Scientist: Our starting design is a nanobody against a CxxC motif-containing protein from Eubacteriales.

The target is: MKKTDKHQELICIICPRGCRLTAETGPDGKLEISGNSCPRGIEYARQELTAPMRVLTALMRLQNMEKPVSVKTDRPVPKALLFDCAAEIYRTHPAPPVRRGDILIRDLCGTGCNVVATRDAIAGESR

The binder is: DVQLQASGGGSVQAGGSLRLSCVASQNINNFVYLGWYRQVPGSQRERVALIYLGTPKYAGSVEGRFTISRDNAKNSIYLQMNNLKPEDSAVYYCRAVNDYSYWGQGTQVTVSS

Numbering each chain sequentially, without an antibody scheme, how does the binder sit?

Colleague: Every structure and outcome here is computed, not measured. In CDR1, binder V32 rests on target A51, and binder Y33 on target L81. In CDR2, Y52 lies against target loop residues P78 and T111, while binder K57 forms a salt bridge with target D107 and touches G110. Framework R47 meets target C109. CDR3 faces helical residues, with R95 forming a salt bridge to target D84 and V97 against target L81.

Scientist: Say we engineer Y to L at position 52 and V to H at position 97 into the binder. Gain, loss, or no real change?

Colleague: A predicted loss. The old side chains cover target P78, T111 and L81, and the variant has no reliable pose. Removing a ring or putting a polar group beside leucine could each be responsible.

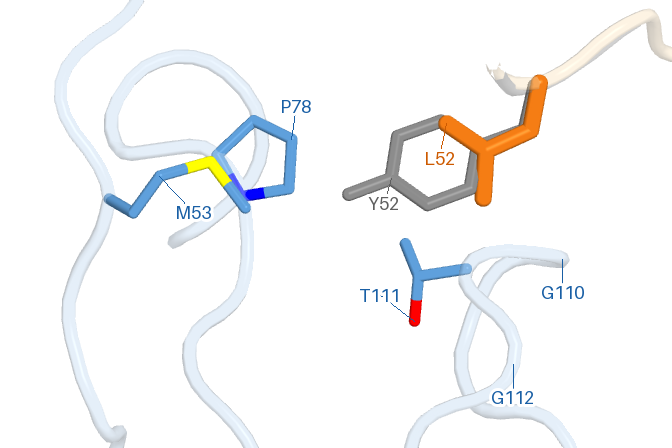
Y to L at position 52, overlaid on the earlier pose, with the old side chain gray, the new one orange and target residues including P78 and T111 blue. Throughout, dashed lines are the polar contacts of just the one model drawn; the description keeps to bonds found in a majority of the models.

Scientist: Do K to R at position 57 and R to L at position 95 make the binder less effective?

Colleague: Yes, less effective in the prediction. Its placement is uncertain. Arginine keeps the charge at 57, whereas leucine cannot pair with target D84, so I suspect position 95, though this round doesn't separate them.

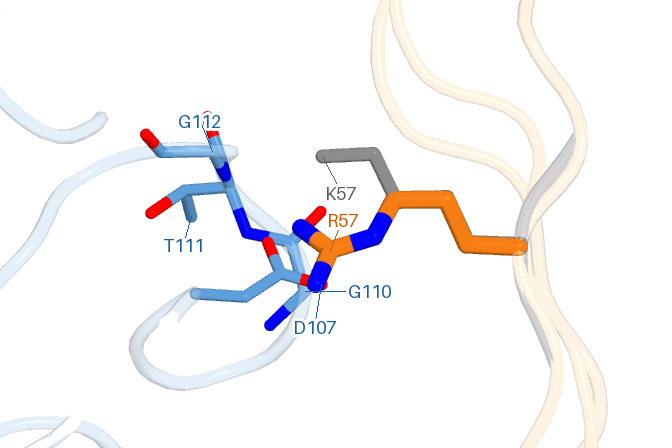
K to R at position 57, overlaid on the earlier pose by target D107 and G110.

Scientist: Summarise the binding consequence of K to Y at position 57.

Colleague: Greatly reduced predicted binding. Lysine pairs with target D107, and the tyrosine variant finds no dependable pose. This loop may prefer a flexible, positive side chain to a neutral ring.

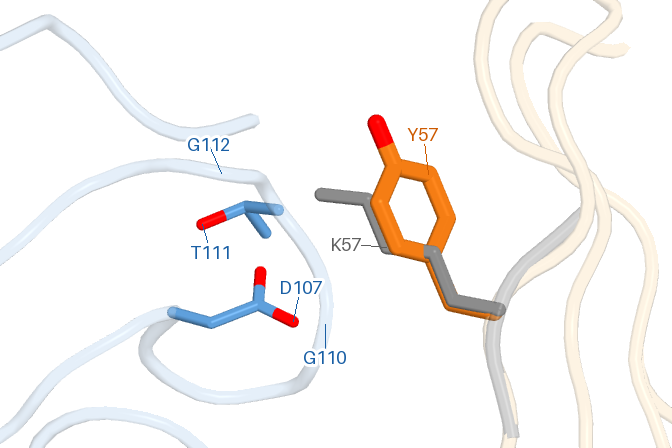
K to Y at position 57, overlaid on the earlier pose by target D107 and G110.

Scientist: Suppose we make R to A at position 95 and N to Y at position 98. Gain, loss, or neither?

Colleague: A computed loss. Alanine cannot keep the bridge to target D84, and tyrosine adds bulk where asparagine only grazes target T50, A51 and A80. The new contacts are uncertain, and either mutation could contribute.

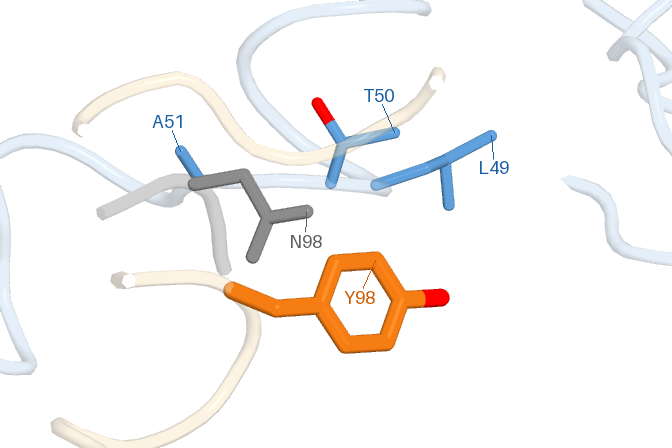
N to Y at position 98, with target L49, T50 and A51.

Scientist: Does L to F at position 53 render the binder less effective?

Colleague: No, it is predicted to be more effective, and becomes the running best. Leucine has no consistent partner, but phenylalanine reaches the target's M53. Aromatic rings pack well against methionine, so the added nonpolar contact plausibly explains the gain.

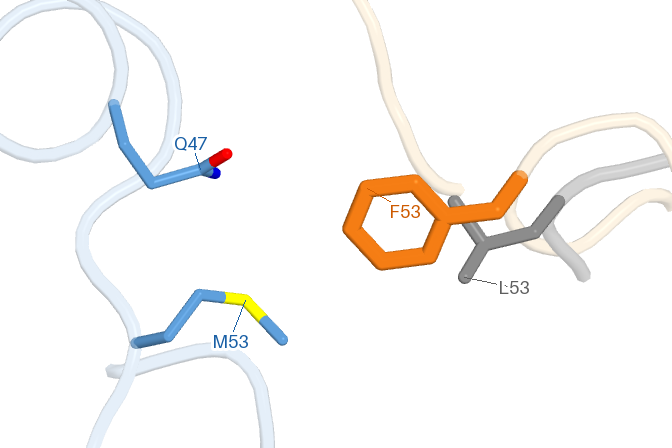
L to F at position 53, with target Q47 and M53.

Scientist: What is the consequence of V to L at position 97?

Colleague: Essentially unaltered predicted binding, so valine stays. The longer leucine keeps target L81 and also reaches P78 and A80, but the wider contact brings no clear benefit here.

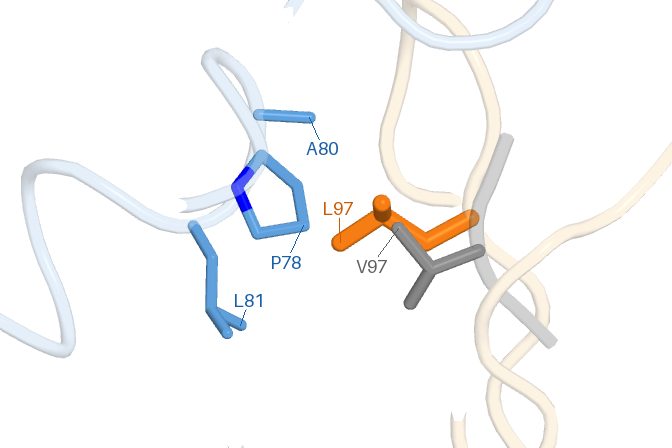
V to L at position 97, with target P78, A80 and L81.

Scientist: Say we introduce Y to F at position 52. Gain, loss, or no real change?

Colleague: A modelled loss. Both rings lie against target P78 and T111, and binder Q44 even gains a hydrogen bond to target R91. The tyrosine hydroxyl seems to matter, but the contacts don't show why.

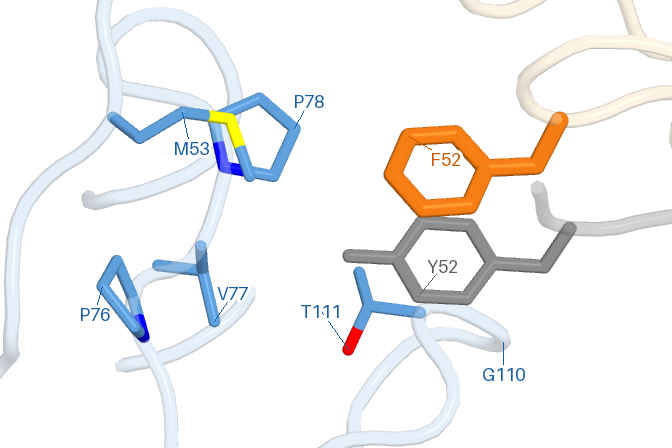
Y to F at position 52, with target residues including P76, P78 and T111.

Scientist: Do N to Y at position 30 and Y to Q at position 100 weaken binding?

Colleague: No, predicted binding is about equal, and neither is kept. Position 30 goes from no stable contact to brushing target T50, while either residue at 100 only skims target A80. Both appear peripheral.

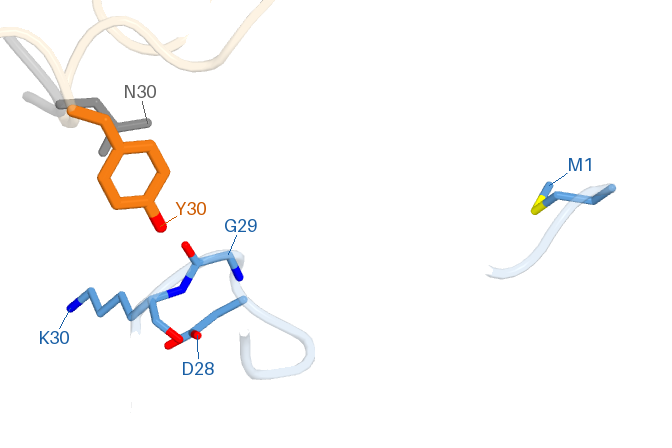
N to Y at position 30, with target M1, D28, G29 and K30.

Scientist: Summarise the effect of Y to L at position 33.

Colleague: Enhanced predicted binding, so it joins F53 in the running best. Leucine keeps the contact with target L81. Binder R47 gains target G110, while binder V97 loses its packing against L81. A smaller, nonpolar side chain may suit the target's leucine and let the neighbours settle differently.

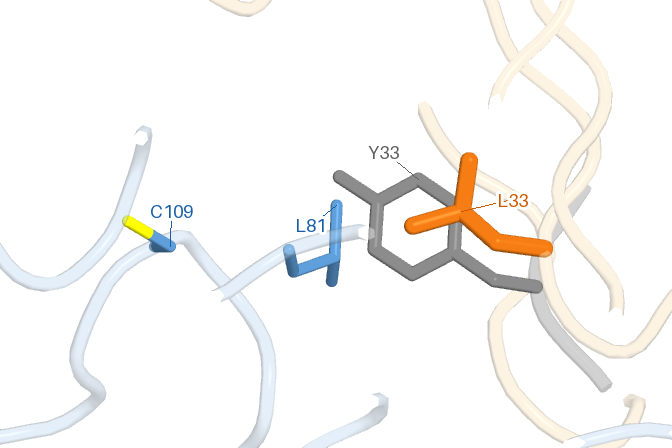
Y to L at position 33, with target L81 and C109.

Scientist: Take R to Y at position 95. Gain, loss, or neither?

Colleague: A large predicted loss. Tyrosine cannot replace the salt bridge to target D84, and no convincing pose emerges. As a lone mutation, this is more direct evidence that the arginine matters, probably through its charge.

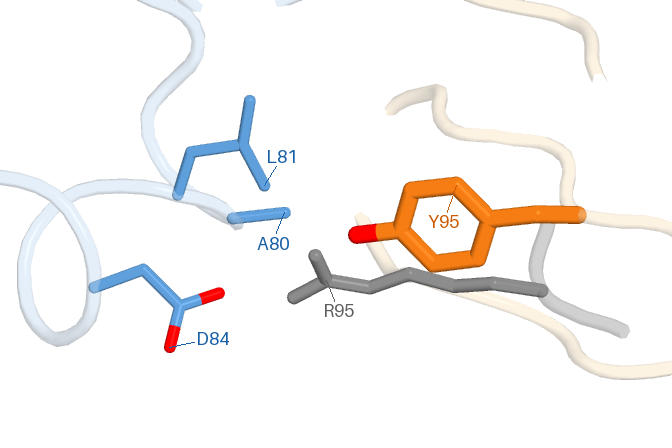
R to Y at position 95, with target A80, L81 and D84.

Scientist: Do V to I at position 32 and D to V at position 99 make it less effective?

Colleague: No, about equally effective as modelled, so the running best stands. Isoleucine keeps target A51 and adds P78. At 99, valine retains target P52 but trades a backbone hydrogen bond to target T50 for packing. The effects may be small or may cancel.

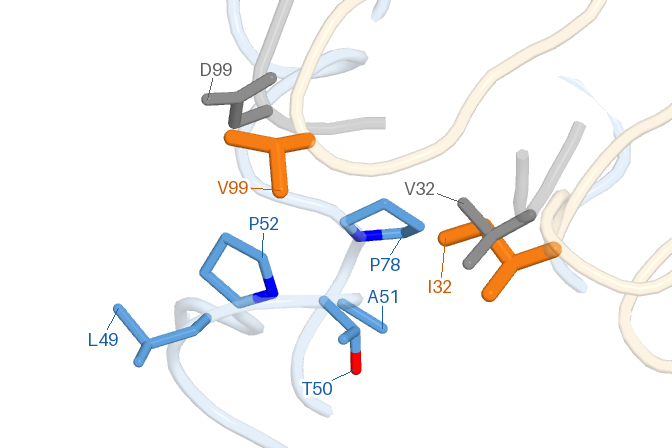
V to I at position 32 and D to V at position 99, with target T50, A51, P52 and P78.

Scientist: What follows from Y to R at position 52 with V to F at position 97?

Colleague: Sharply reduced predicted binding. The variant cannot be placed reliably. Arginine replaces the ring lying on target P78 and T111, and phenylalanine might crowd target A80 and L81, which valine only grazes. Either could hurt.

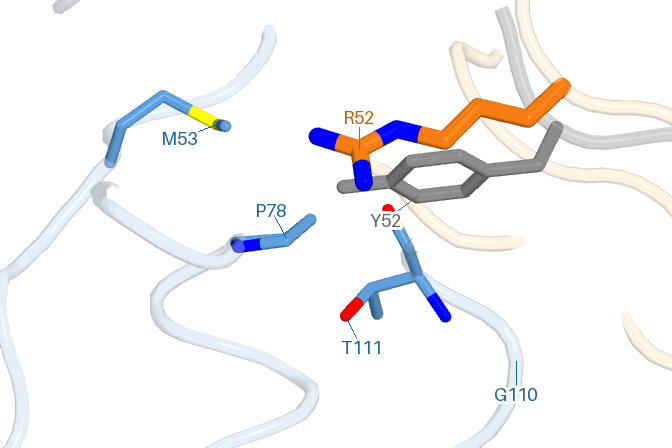
Y to R at position 52, overlaid on the earlier pose by target P78 and T111.

Scientist: Say we combine Y to M at position 52 and R to N at position 95. Gain, loss, or no real change?

Colleague: A large computed loss. Both the ring against target P78 and the charge facing target D84 disappear, and the pose is unresolved. Both positions are sensitive on their own, so I can't divide the blame.

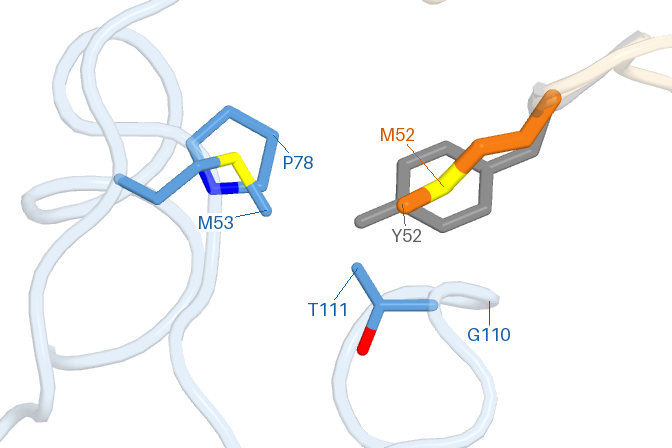
Y to M at position 52, overlaid on the earlier pose by target P78 and T111.

Scientist: Does D to G at position 99 weaken the binder?

Colleague: No, it is expected to bind about equally, and aspartate stays. Glycine gives up target P52 but keeps the hydrogen bond to target T50. That bond joins two backbones, which may be why the side chain is dispensable.

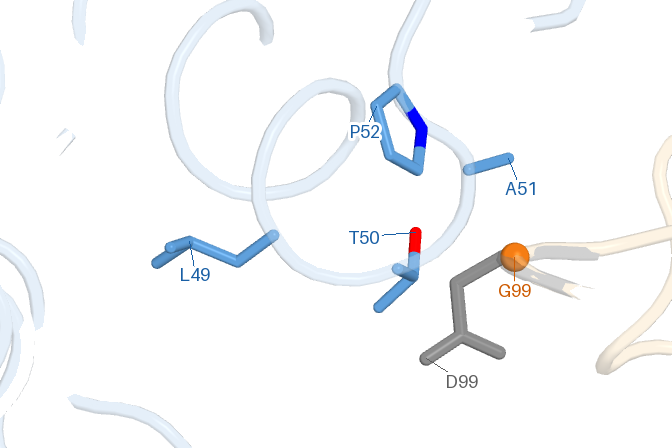
D to G at position 99, with target T50, A51 and P52.

Scientist: Summarise the consequence of K to R at position 57 with V to L at position 97.

Colleague: Enhanced predicted binding, and both enter the running best. Arginine rests on target T111, giving up lysine's contacts with D107 and G110, so that salt bridge isn't essential. Leucine fits against target P78, A80 and L81, where valine now hardly reaches. Although neutral earlier, leucine may restore packing lost when position 33 changed, but this round isolates neither mutation.

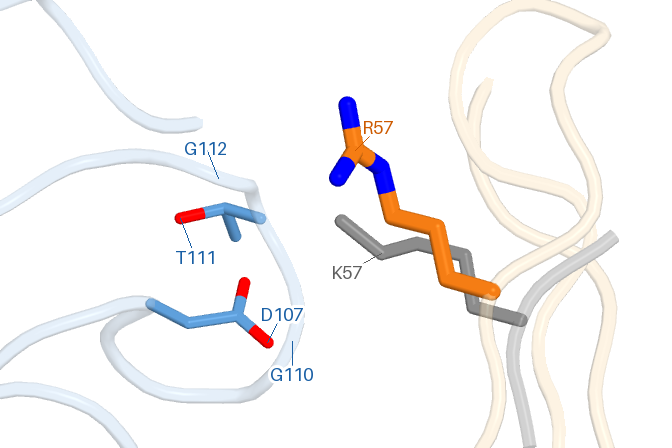
K to R at position 57, with target D107, G110 and T111.

Scientist: Suppose we put in V to K at position 32. Gain, loss, or neither?

Colleague: A large predicted loss. Both residues touch target A51, so contacts alone don't explain it. Holding a charge against a nonpolar surface without a partner may be costly.

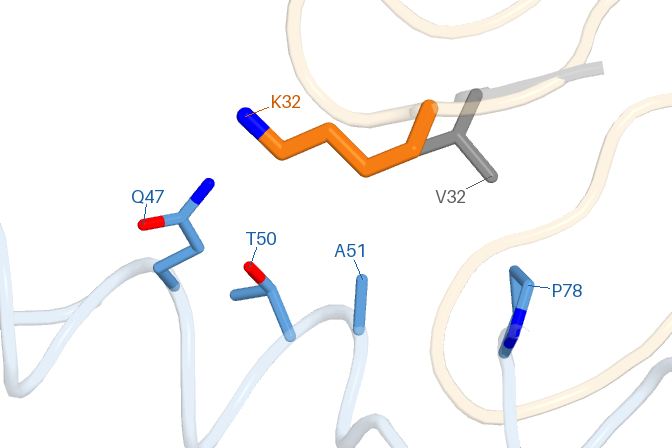
V to K at position 32, with target Q47, T50, A51 and P78.

Scientist: Does L to M at position 97 render it less effective?

Colleague: Yes, far less effective by prediction. Methionine meets the same target residues, P78, A80 and L81, leaving the cause unclear. Perhaps branched leucine fits this patch better than a more flexible chain.

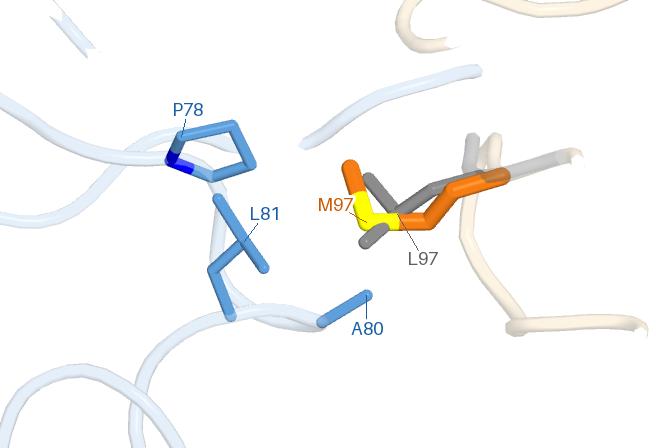
L to M at position 97, with target P78, A80 and L81.

Scientist: What is the effect of L to K at position 50 with R to N at position 57?

Colleague: Greatly reduced computed binding, in a different pose. Leucine lies on target G110, whereas the new lysine pairs with target E66. Asparagine loses arginine's contact with target T111. A new salt bridge apparently doesn't make up for disturbing the fit to that loop.

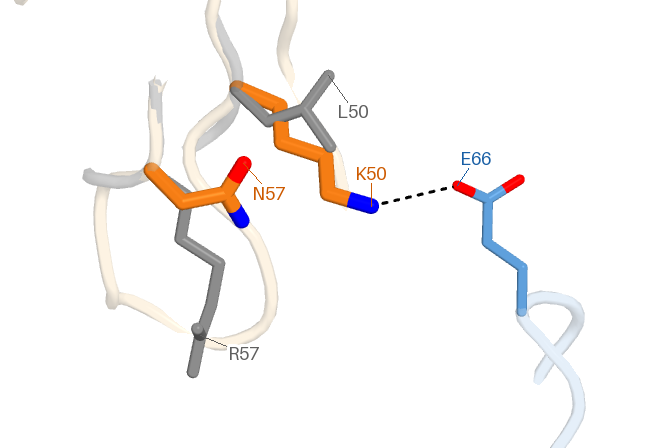
L to K at position 50 and R to N at position 57, with target E66 and the old binder overlaid on the new pose.

Scientist: Say we engineer N to Y at position 98 and Y to R at position 100. Gain, loss, or no real change?

Colleague: A large modelled loss. Position 98 moves from glancing contacts to packing against target T50. Position 100, formerly skimming target A80, now puts a positive charge near target K3. Repulsion is plausible, but tyrosine at 98 also features in an earlier loss and may contribute.

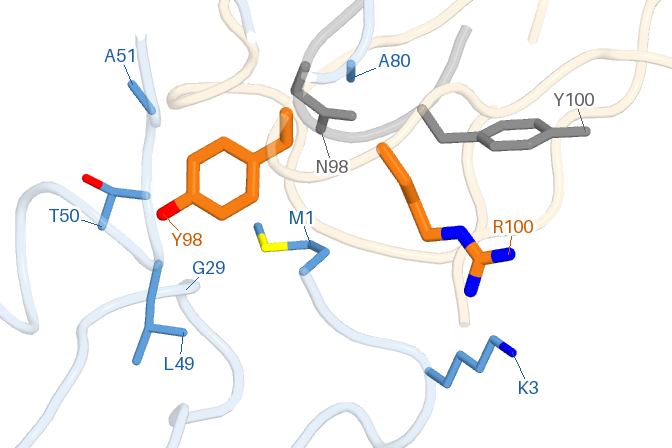
N to Y at position 98 and Y to R at position 100, with target residues including K3, T50 and A80.

Scientist: Which design is best overall?

Colleague: The one carrying Y to L at position 33, L to F at position 53, K to R at position 57 and V to L at position 97. It is predicted to bind far better than the start, with moderate confidence in its interface.

Its sequence is: DVQLQASGGGSVQAGGSLRLSCVASQNINNFVLLGWYRQVPGSQRERVALIYFGTPRYAGSVEGRFTISRDNAKNSIYLQMNNLKPEDSAVYYCRALNDYSYWGQGTQVTVSS

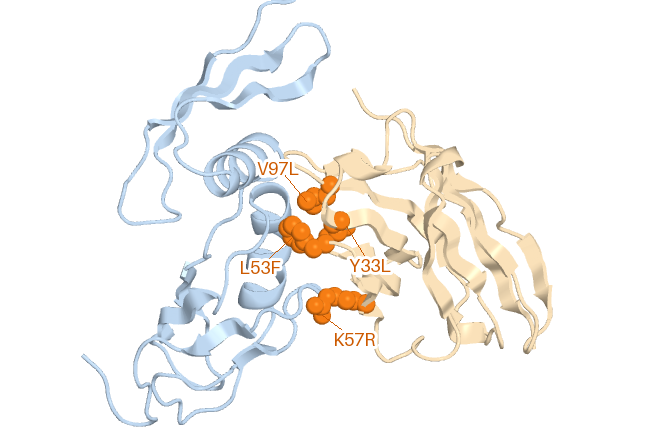
The final complex, with the target pale blue, the binder pale orange and side chains that differ from the start as orange spheres.

Scientist: So what does this target want from a binder?

Colleague: The predictions favor tyrosine at 52 against target P78 and T111, and arginine at 95 paired with target D84. Around them they favor nonpolar side chains: valine or perhaps isoleucine at 32 on target A51, leucine at 33 on target L81, phenylalanine at 53 on target M53, and leucine at 97 across target P78, A80 and L81. Binder R47, L50 and R57 cover the target loop from C109 to T111, with a positive residue apparently preferred at 57. Binder Q44 hydrogen-bonds to target R91, and position 99 bonds to target T50 through its backbone, leaving its side chain freer to vary.

They argue against replacing binder Y52 or R95, and against lysine at 32, tyrosine at 57 or methionine at 97. Positive charges at 50 and 100 look risky too, though that evidence comes only from paired mutations.